The target was a KTSC domain-containing protein from an unclassified Hydrogenophaga.

Target sequence: MVLDAFACSDVRESSDVSRICYDKAERYMVIQLKTTNYHYCEIDAATVQGLLQASSKRQFFQTRIRGSGSDGPFDCRTHPIPKKYRQ

Starting nanobody, numbered sequentially along the chain: QVQLQESGGGLVQAGSSLRLACAATGSSIEFAEVGWYRQAPGKQRGMVAIISGGGSTDYADSVKGRFTISRDNAKNTVYLQMNSLKPEDTATYYCHAELGGGYSLRLDFYGYWGQGTQVTVSS

Here is the predicted structure of the unmutated complex.
Amino acid sequence: MVLDAFACSDVRESSDVSRICYDKAERYMVIQLKTTNYHYCEIDAATVQGLLQASSKRQFFQTRIRGSGSDGPFDCRTHPIPKKYRQ
Amino acid sequence: QVQLQESGGGLVQAGSSLRLACAATGSSIEFAEVGWYRQAPGKQRGMVAIISGGGSTDYADSVKGRFTISRDNAKNTVYLQMNSLKPEDTATYYCHAELGGGYSLRLDFYGYWGQGTQVTVSS
């Protein structure tokens, strides 16, 4: 199977968010806040597109993706990391 | 294997239009930042236009109002419409897509380049 690459967009607006990467097939997103990467699992393409299109990406991320942290809707501690991205 | 194939270049007179296409195979570029860059002999490769995964665009000052970047995700292709071409636009035009790989939080981010397409604008 041909590798479906992990698609990334740099964020150039003034915010903590610097880069967003998404693997649509695996429903796996990594967001870079300042210099630190955070991952989110079982996240749908529509939500990620919403983030990419948001006028305030930090606010969208905080409210729609991160939520309350460990109880968030896409937290990889409670949603499995795709095999492709494990160790 | 990811490949980017540019097309649409050629020799045209000043004032003409050209439409460049960057077609991707081996990976979807739907959520990727894709850009057009150009390099004339003896000069550094410079940004011309970029389009984010979300559709926002940015342009070099020298092409604003004349060039338009667009994305067609159904065709896995990004276009550069070049209007009112000037001799200063003469260059090899390259497509670049930002793609990554890796494990969990240790991601390698790297770009893929096409082979380039020549645009020559005569006076």
């Amino acid at each position: 199977m041909v590798l479906d690459a992990f698609a990334c967009s740099d964020v150039r607006e003034s915010s903590d968010v610097s880069r967003i990467c998404y693997d649509k097939a695996e429903r796996y997103m990594v967001i870079q806040l300042k210099t630190t990467n955070y991952h989110y699992c079982e996240i749908d393409a529509a939500t990620v597109q919403g983030l990419l299109q948001a006028s305030s990406k930090r606010q969208f991320f905080q409210t729609r993706i991160r939520g309350s942290g460990s109880d968030g809707p896409f937290d990889c501690r409670t949603h499995p990391i795709p095999k492709k991205y494990r160790q | 294997q990811v490949q980017l194939q540019e097309s649409g270049g050629g020799l045209v007179q000043a004032g003409s239009s050209l439409r460049l296409a960057c077609a991707a195979t081996g990976s979807s570029i739907e959520f990727a930042e894709v850009g057009w860059y150009r390099q004339a002999p003896g000069k550094q490769r410079g940004m011309v236009a970029i389009i984010s995964g979300g559709g926002s665009t940015d342009y070099a000052d020298s092409v604003k109002g004349r060039f338009t970047i667009s994305r067609d995700n159904a065709k896995n292709t990004v276009y550069l419409q070049m209007n009112s071409l000037k001799p200063e636009d003469t260059a090899t035009y390259y497509c670049h897509a930002e793609l990554g790989g890796g494990y969990s939080l240790r991601l390698d981010f790297y770009g893929y380049w096409g082979q380039g397409t020549q645009v020559t604008v005569s006076s």

All structures and effects described here came from a prediction model and may not reflect real binding.

## Mutant 1

In Phe31→Pro + Gly100→Pro, the binder's CDR1 phenylalanine had packed against target Tyr22, Lys24, Ala45, Val48, Gln49 and Leu52, and its CDR3 glycine had hydrogen-bonded backbone to backbone with target Phe6. The modelled interface deteriorated. No reliable pose emerged, perhaps because proline lacks both an aromatic ring and a backbone NH.

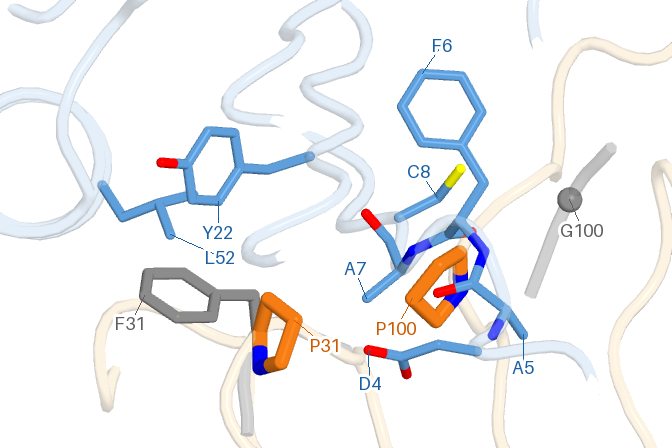
Phe31→Pro + Gly100→Pro overlaid on the earlier pose, with old side chains gray, new ones orange and target residues, including Phe6 and Tyr22, blue. Each close-up shows one of several predicted models, with close polar atoms joined by dashes; the description keeps to bonds found in a majority of the models.

## Mutant 2

Tyr103→Val + Leu107→Pro replaced CDR3 residues lying against target Arg86 and Gln87, and Phe6 and Val30, respectively. The pair was expected to hurt. The binder could not be placed confidently; proline may have distorted the loop.

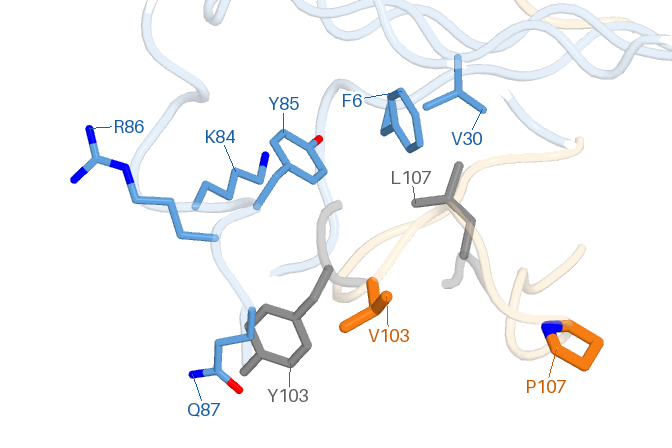
Tyr103→Val + Leu107→Pro near target Phe6, Val30 and Arg86.

## Mutant 3

Glu33→Ala + Ile50→Thr removed a CDR1 glutamate salt-bridged to target Arg12 and a CDR2 isoleucine grazing that arginine. Binding was predicted to diminish. The pose became uncertain, plausibly through loss of the charge pair.

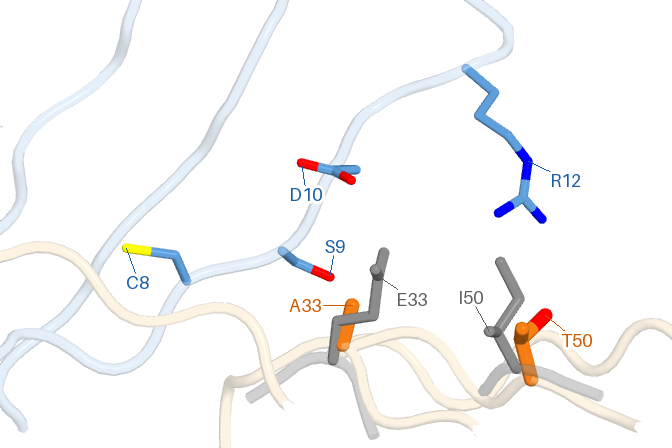
Glu33→Ala + Ile50→Thr near target Asp10 and Arg12.

## Mutant 4

In Ser52→Thr + Leu99→Tyr + Gly101→Val + Gly102→Tyr, the leucine had packed on target Ala5 and Ala7; the others had only brushed target Ser9, Phe6 or Lys84 and Tyr85. The modelled interface improved greatly, and this became the current lead.

Tyr99 added target Phe6, Val101 reached target Leu3, and Tyr102 covered target Val30 and Tyr85, while Thr52 remained peripheral. Extra hydrophobic packing probably outweighed the hydrogen bonds lost by binder Ser104.

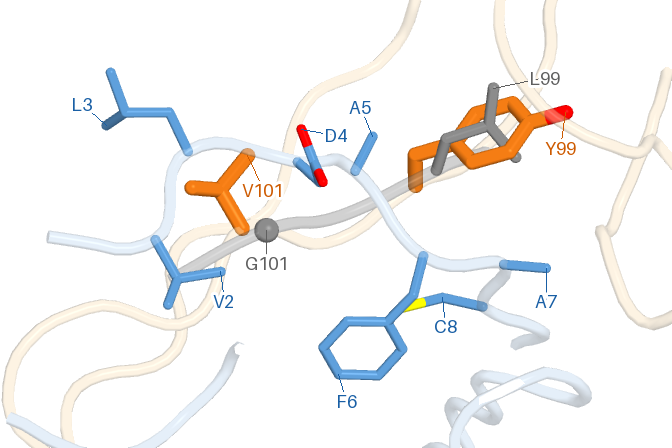
Leu99→Tyr + Gly101→Val near target Leu3, Ala5 and Phe6.

## Mutant 5

Tyr99→Leu + Tyr102→Ala + Tyr103→Arg + Phe109→Ile replaced the new tyrosines and rings resting on target Met1 (Tyr103) and Cys8, Arg19 and Cys21 (Phe109). A weaker binder was expected. Leu99 kept only target Ala5, Ala102 lost target Val30, and the other changes also shed contacts, suggesting too little packing remained.

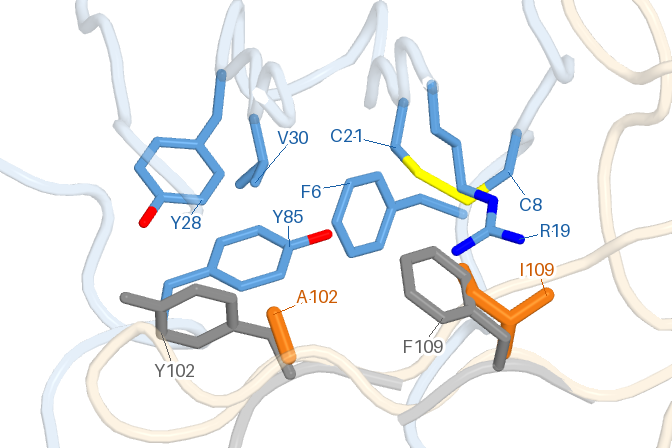
Tyr102→Ala + Phe109→Ile near target Phe6, Cys21 and Val30.

## Mutant 6

Phe31→Leu + Ser104→Asn altered the ring lodged beside target Tyr22 and Leu52 and a serine skimming target Gln87. By the model, this mutant was far less likely to bind. It had no dependable pose; leucine may have underfilled the ring's site.

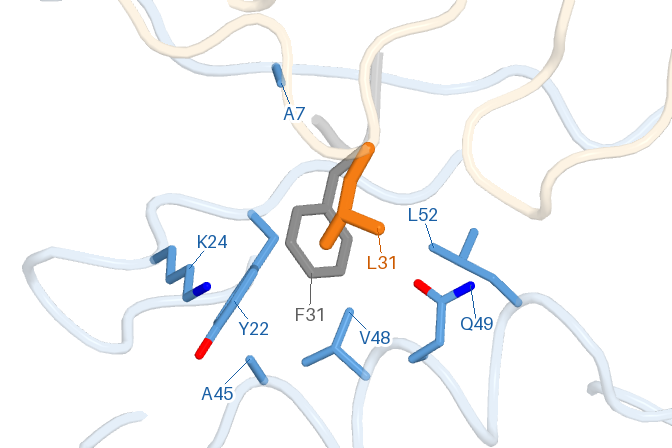
Phe31→Leu near target Tyr22, Val48 and Leu52.

## Mutant 7

Ala32→Gln + Tyr99→Ala changed two residues packed on target Ala7, the tyrosine also covering Ala5 and Phe6. The modelled interface deteriorated sharply. No pose was convincing, possibly because glutamine crowded the strand while alanine left a gap.

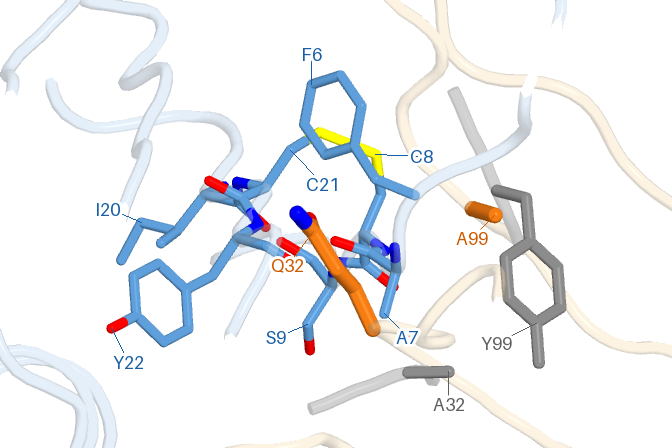
Ala32→Gln + Tyr99→Ala overlaid on the earlier pose near target Phe6 and Ala7.

## Mutant 8

Thr52→Lys + Gly54→Pro altered CDR2 residues lightly touching target Ser9 and Arg12, and Gln49, Leu52 and Gln53, respectively. The changes were expected to hurt badly. Placement was unreliable; charge repulsion from target Arg12 or a strained turn could have been responsible.

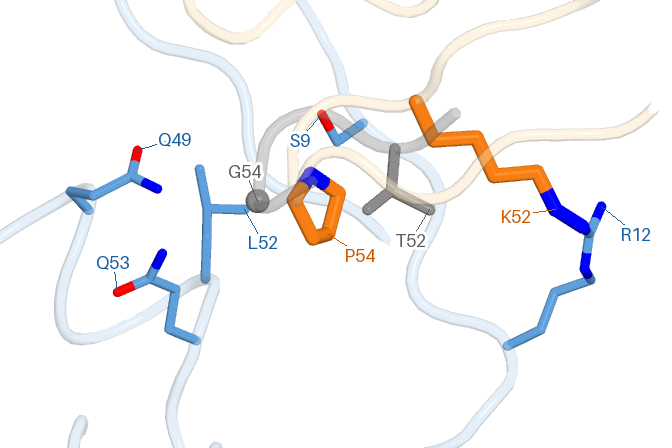
Thr52→Lys + Gly54→Pro near target Arg12 and Gln53.

## Mutant 9

Gly53→Tyr + Gly54→His enlarged both that glycine and its neighbour, whose backbone had hydrogen-bonded to target Ser9 and Gln49. Predicted binding diminished steeply. The model settled on no clear pose, suggesting little room for rings in this turn.

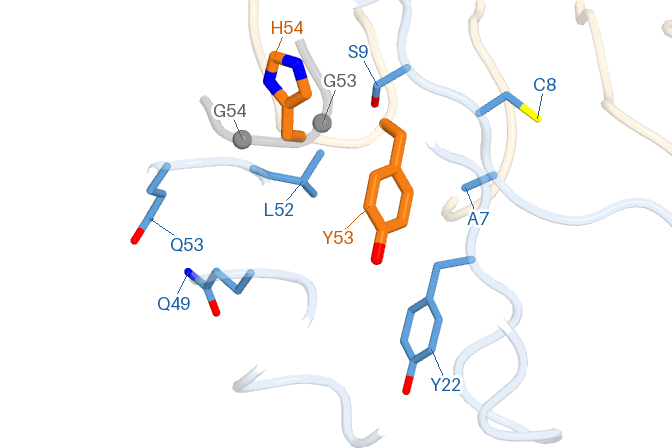
Gly53→Tyr + Gly54→His near target Ser9, Gln49 and Leu52.

## Mutant 10

Phe31→His + Ser104→Arg revisited the residues facing the target's Tyr22 patch and Gln87. This mutant was expected to be a much weaker binder. Its pose was unresolved, perhaps because polar histidine suited the largely hydrophobic patch poorly.

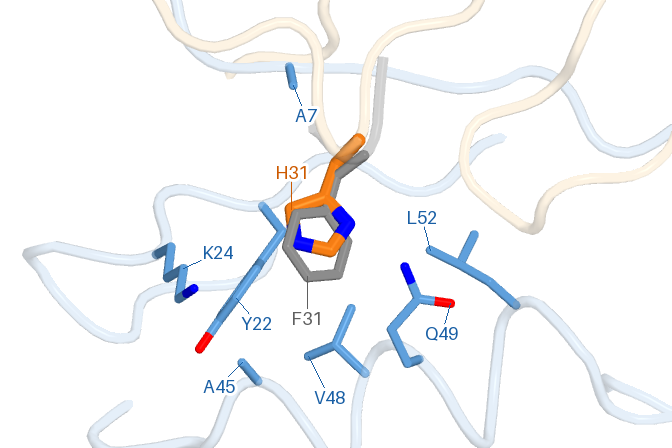
Phe31→His overlaid on the earlier pose near target Tyr22 and Leu52.

## Mutant 11

In Thr52→Ser + Tyr99→Lys, the threonine had grazed target Ser9 and Arg12, and the tyrosine had covered target Ala5 through Ala7. The model made binding far less likely. Lys99 contacted target Asp4 instead, and binder Glu98 lost its backbone bond to target Cys8, suggesting that the ring had steadied the loop.

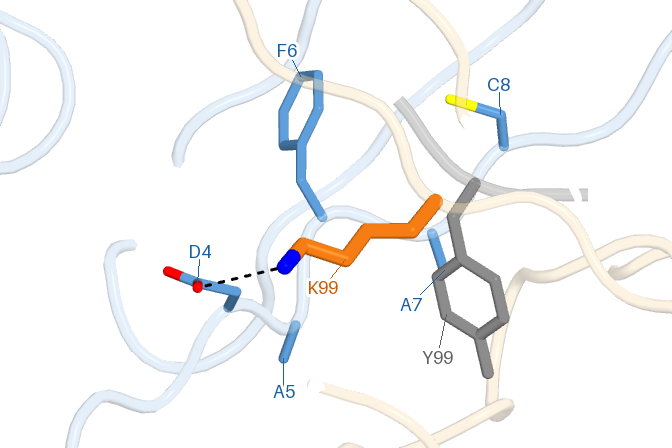
Tyr99→Lys near target Asp4, Ala5 and Ala7.

## Mutant 12

Tyr103→Arg + Phe109→Ile replaced the rings on target Met1 and on Cys8, Arg19 and Cys21. The pair was predicted to boost binding greatly and became the current lead.

Arg103 scarcely met the target and Ile109 kept only target Cys8 and Arg19, so the contacts did not explain the gain. Mutant 5 had shared both changes, which implicated Tyr99→Leu, Tyr102→Ala or both in its decline.

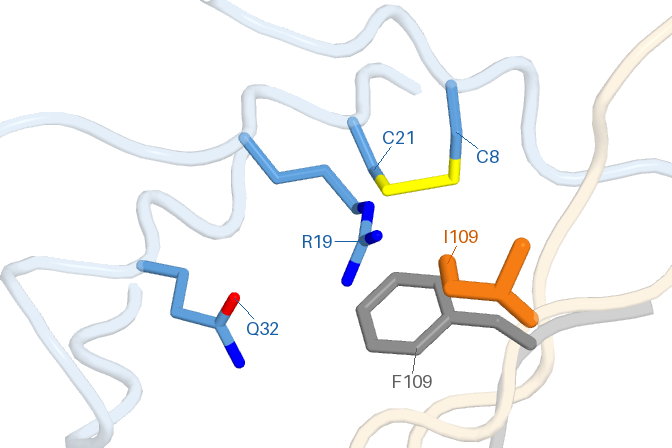
Phe109→Ile near target Cys8, Arg19 and Cys21.

## Mutant 13

Gly100→His + Tyr102→His replaced the glycine bonded to target Phe6 and the tyrosine now packed on target Phe6, Tyr28, Val30 and Asn37. The modelled interface deteriorated severely. No trustworthy pose remained; histidine may have been too bulky at 100 or too polar at 102.

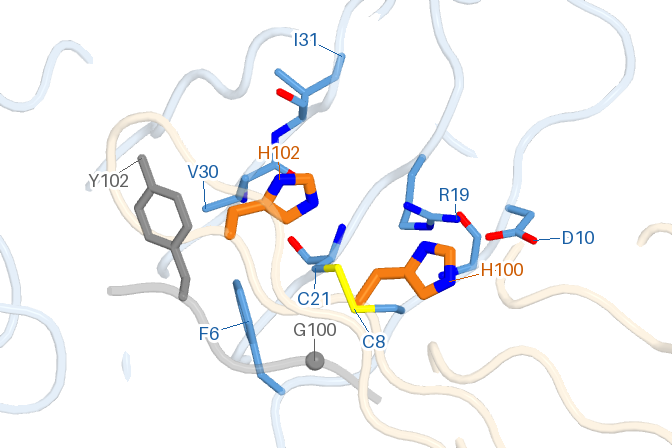
Gly100→His + Tyr102→His overlaid on the earlier pose near target Phe6 and Val30.

## Mutant 14

In Ser27→Asn + Arg103→Gln + Leu107→Trp + Tyr110→Arg, only the leucine had made firm contact, with target Phe6 and Cys21. The set was expected to hurt. Asn27 hydrogen-bonded to the target Asp4 backbone, Gln103 met target Met1, and Trp107 covered target Phe6, Val30 and Asn37. However, binder Glu98 lost its salt bridge to target Arg19, hinting that CDR3 had shifted.

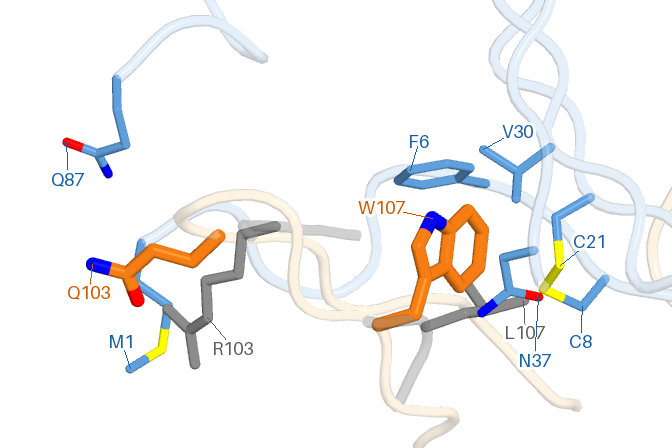
Arg103→Gln + Leu107→Trp near target Met1, Phe6 and Val30.

## Mutant 15

In Glu98→Lys + Tyr110→Phe, the glutamate had paired with target Arg19 but sat near the like-charged Asp10; the tyrosine had no stable contact. The changes were expected to help, and the mutant became the current lead.

Lys98 salt-bridged to target Asp10 and kept the backbone bond to Cys8, though it lay near target Arg12 and Arg19. Phe110 packed on target Ala5, and binder Phe31 and Glu33 gained backbone bonds to target Ser9. Either the charge reversal or the added packing could have contributed.

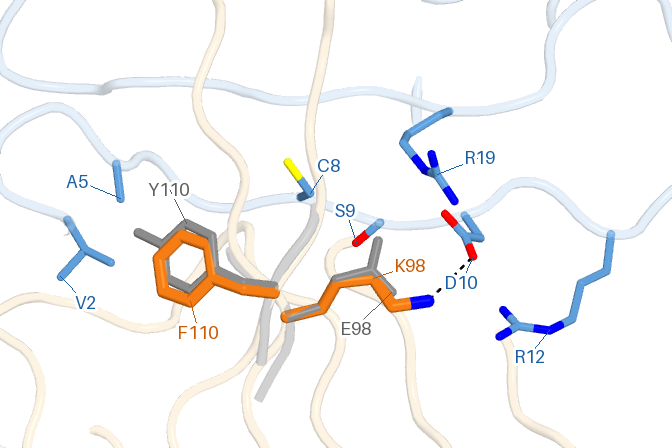
Glu98→Lys + Tyr110→Phe near target Ala5, Asp10 and Arg19.

## Mutant 16

Leu105→Ile + Tyr112→Lys changed a leucine whose backbone bonded to target Asn37 and a tyrosine brushing target Val2 and Ala5. Binding became less likely, by the model. Ile105 kept the bond, but Lys112 made no lasting contact and binder Val101 left target Ala5, possibly loosening that edge.

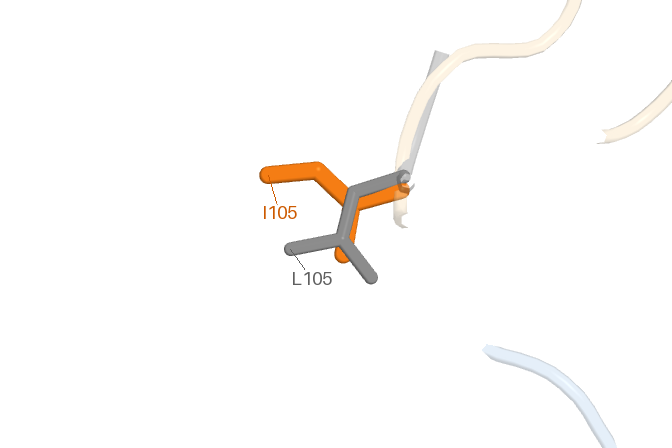
Leu105→Ile, with no target residue close enough to draw.

## Mutant 17

Gly100→Pro + Tyr102→His + Arg103→Lys + Leu107→Gln altered three residues engaging target Phe6 and an arginine grazing target Gln87. A far weaker binder was expected. The pose was indeterminate, plausibly because backbone pairing and hydrophobic cover were disrupted together.

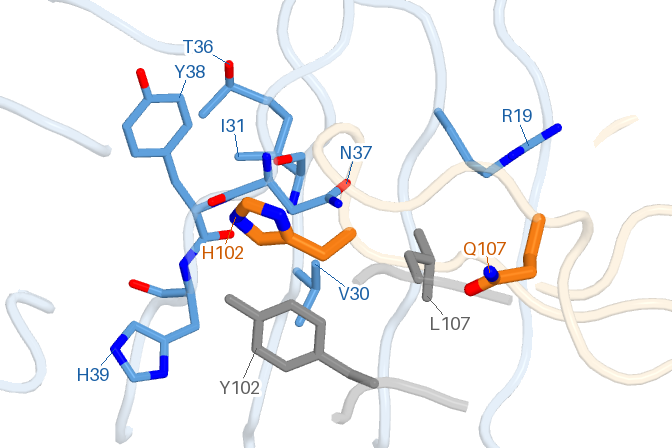
Tyr102→His + Leu107→Gln overlaid on the earlier pose near target Val30 and Asn37.

## Mutant 18

Gly100→Tyr + Arg103→Gln replaced the glycine paired with target Phe6 and the arginine beside target Gln87. Binding was predicted to diminish greatly. Tyr100 kept the backbone bond and packed on target Phe6, Cys8, Arg19 and Cys21, but binder Phe31 and Glu33 lost their backbone bonds to target Ser9. The added bulk may have displaced CDR1.

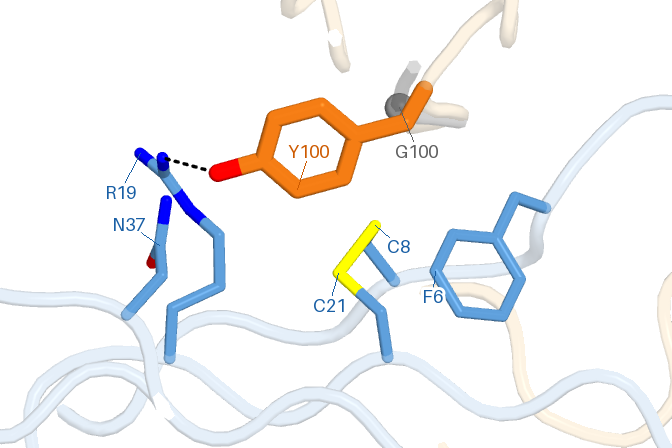
Gly100→Tyr near target Phe6, Cys8 and Cys21.

## Final design

Mutant 15 was the best overall, with a confidently modelled interface and far stronger predicted binding than the start. It carried Ser52→Thr + Glu98→Lys + Leu99→Tyr + Gly101→Val + Gly102→Tyr + Tyr103→Arg + Phe109→Ile + Tyr110→Phe.

Final sequence: QVQLQESGGGLVQAGSSLRLACAATGSSIEFAEVGWYRQAPGKQRGMVAIITGGGSTDYADSVKGRFTISRDNAKNTVYLQMNSLKPEDTATYYCHAKYGVYRSLRLDIFGYWGQGTQVTVSS

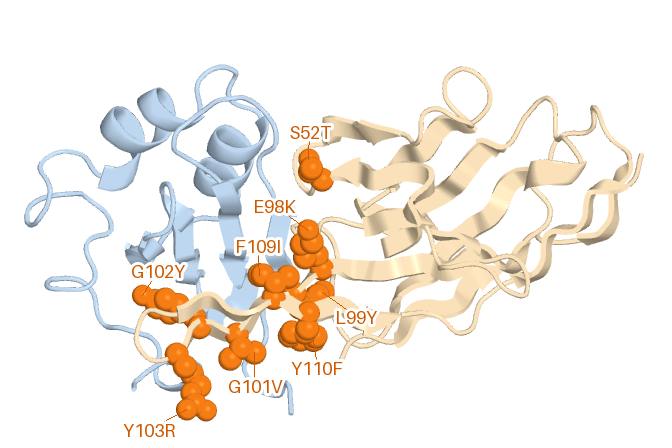
The final complex, with target pale blue, binder pale orange and changed side chains as orange spheres.

Changes were always tested in groups, so individual preferences remained inferences. The predictions favored backbone pairing with target Phe6 and Cys8 through binder positions 33, 98 and 100, with glycine at 100. Around this strand they favored hydrophobic cover: Phe31 in the target's Tyr22–Leu52 patch, tyrosines at 99 and 102, and aliphatic side chains at 101, 107 and 109. The preferred charges were binder Glu33 opposite target Arg12 and Lys98 opposite target Asp10.

The predictions disfavored prolines in the contacting loops, bulk at binder positions 32, 53, 54 and 100, and smaller or more polar replacements for Phe31, Tyr99 and Tyr102. Extra contacts did not help when existing hydrogen bonds to target Ser9 were lost.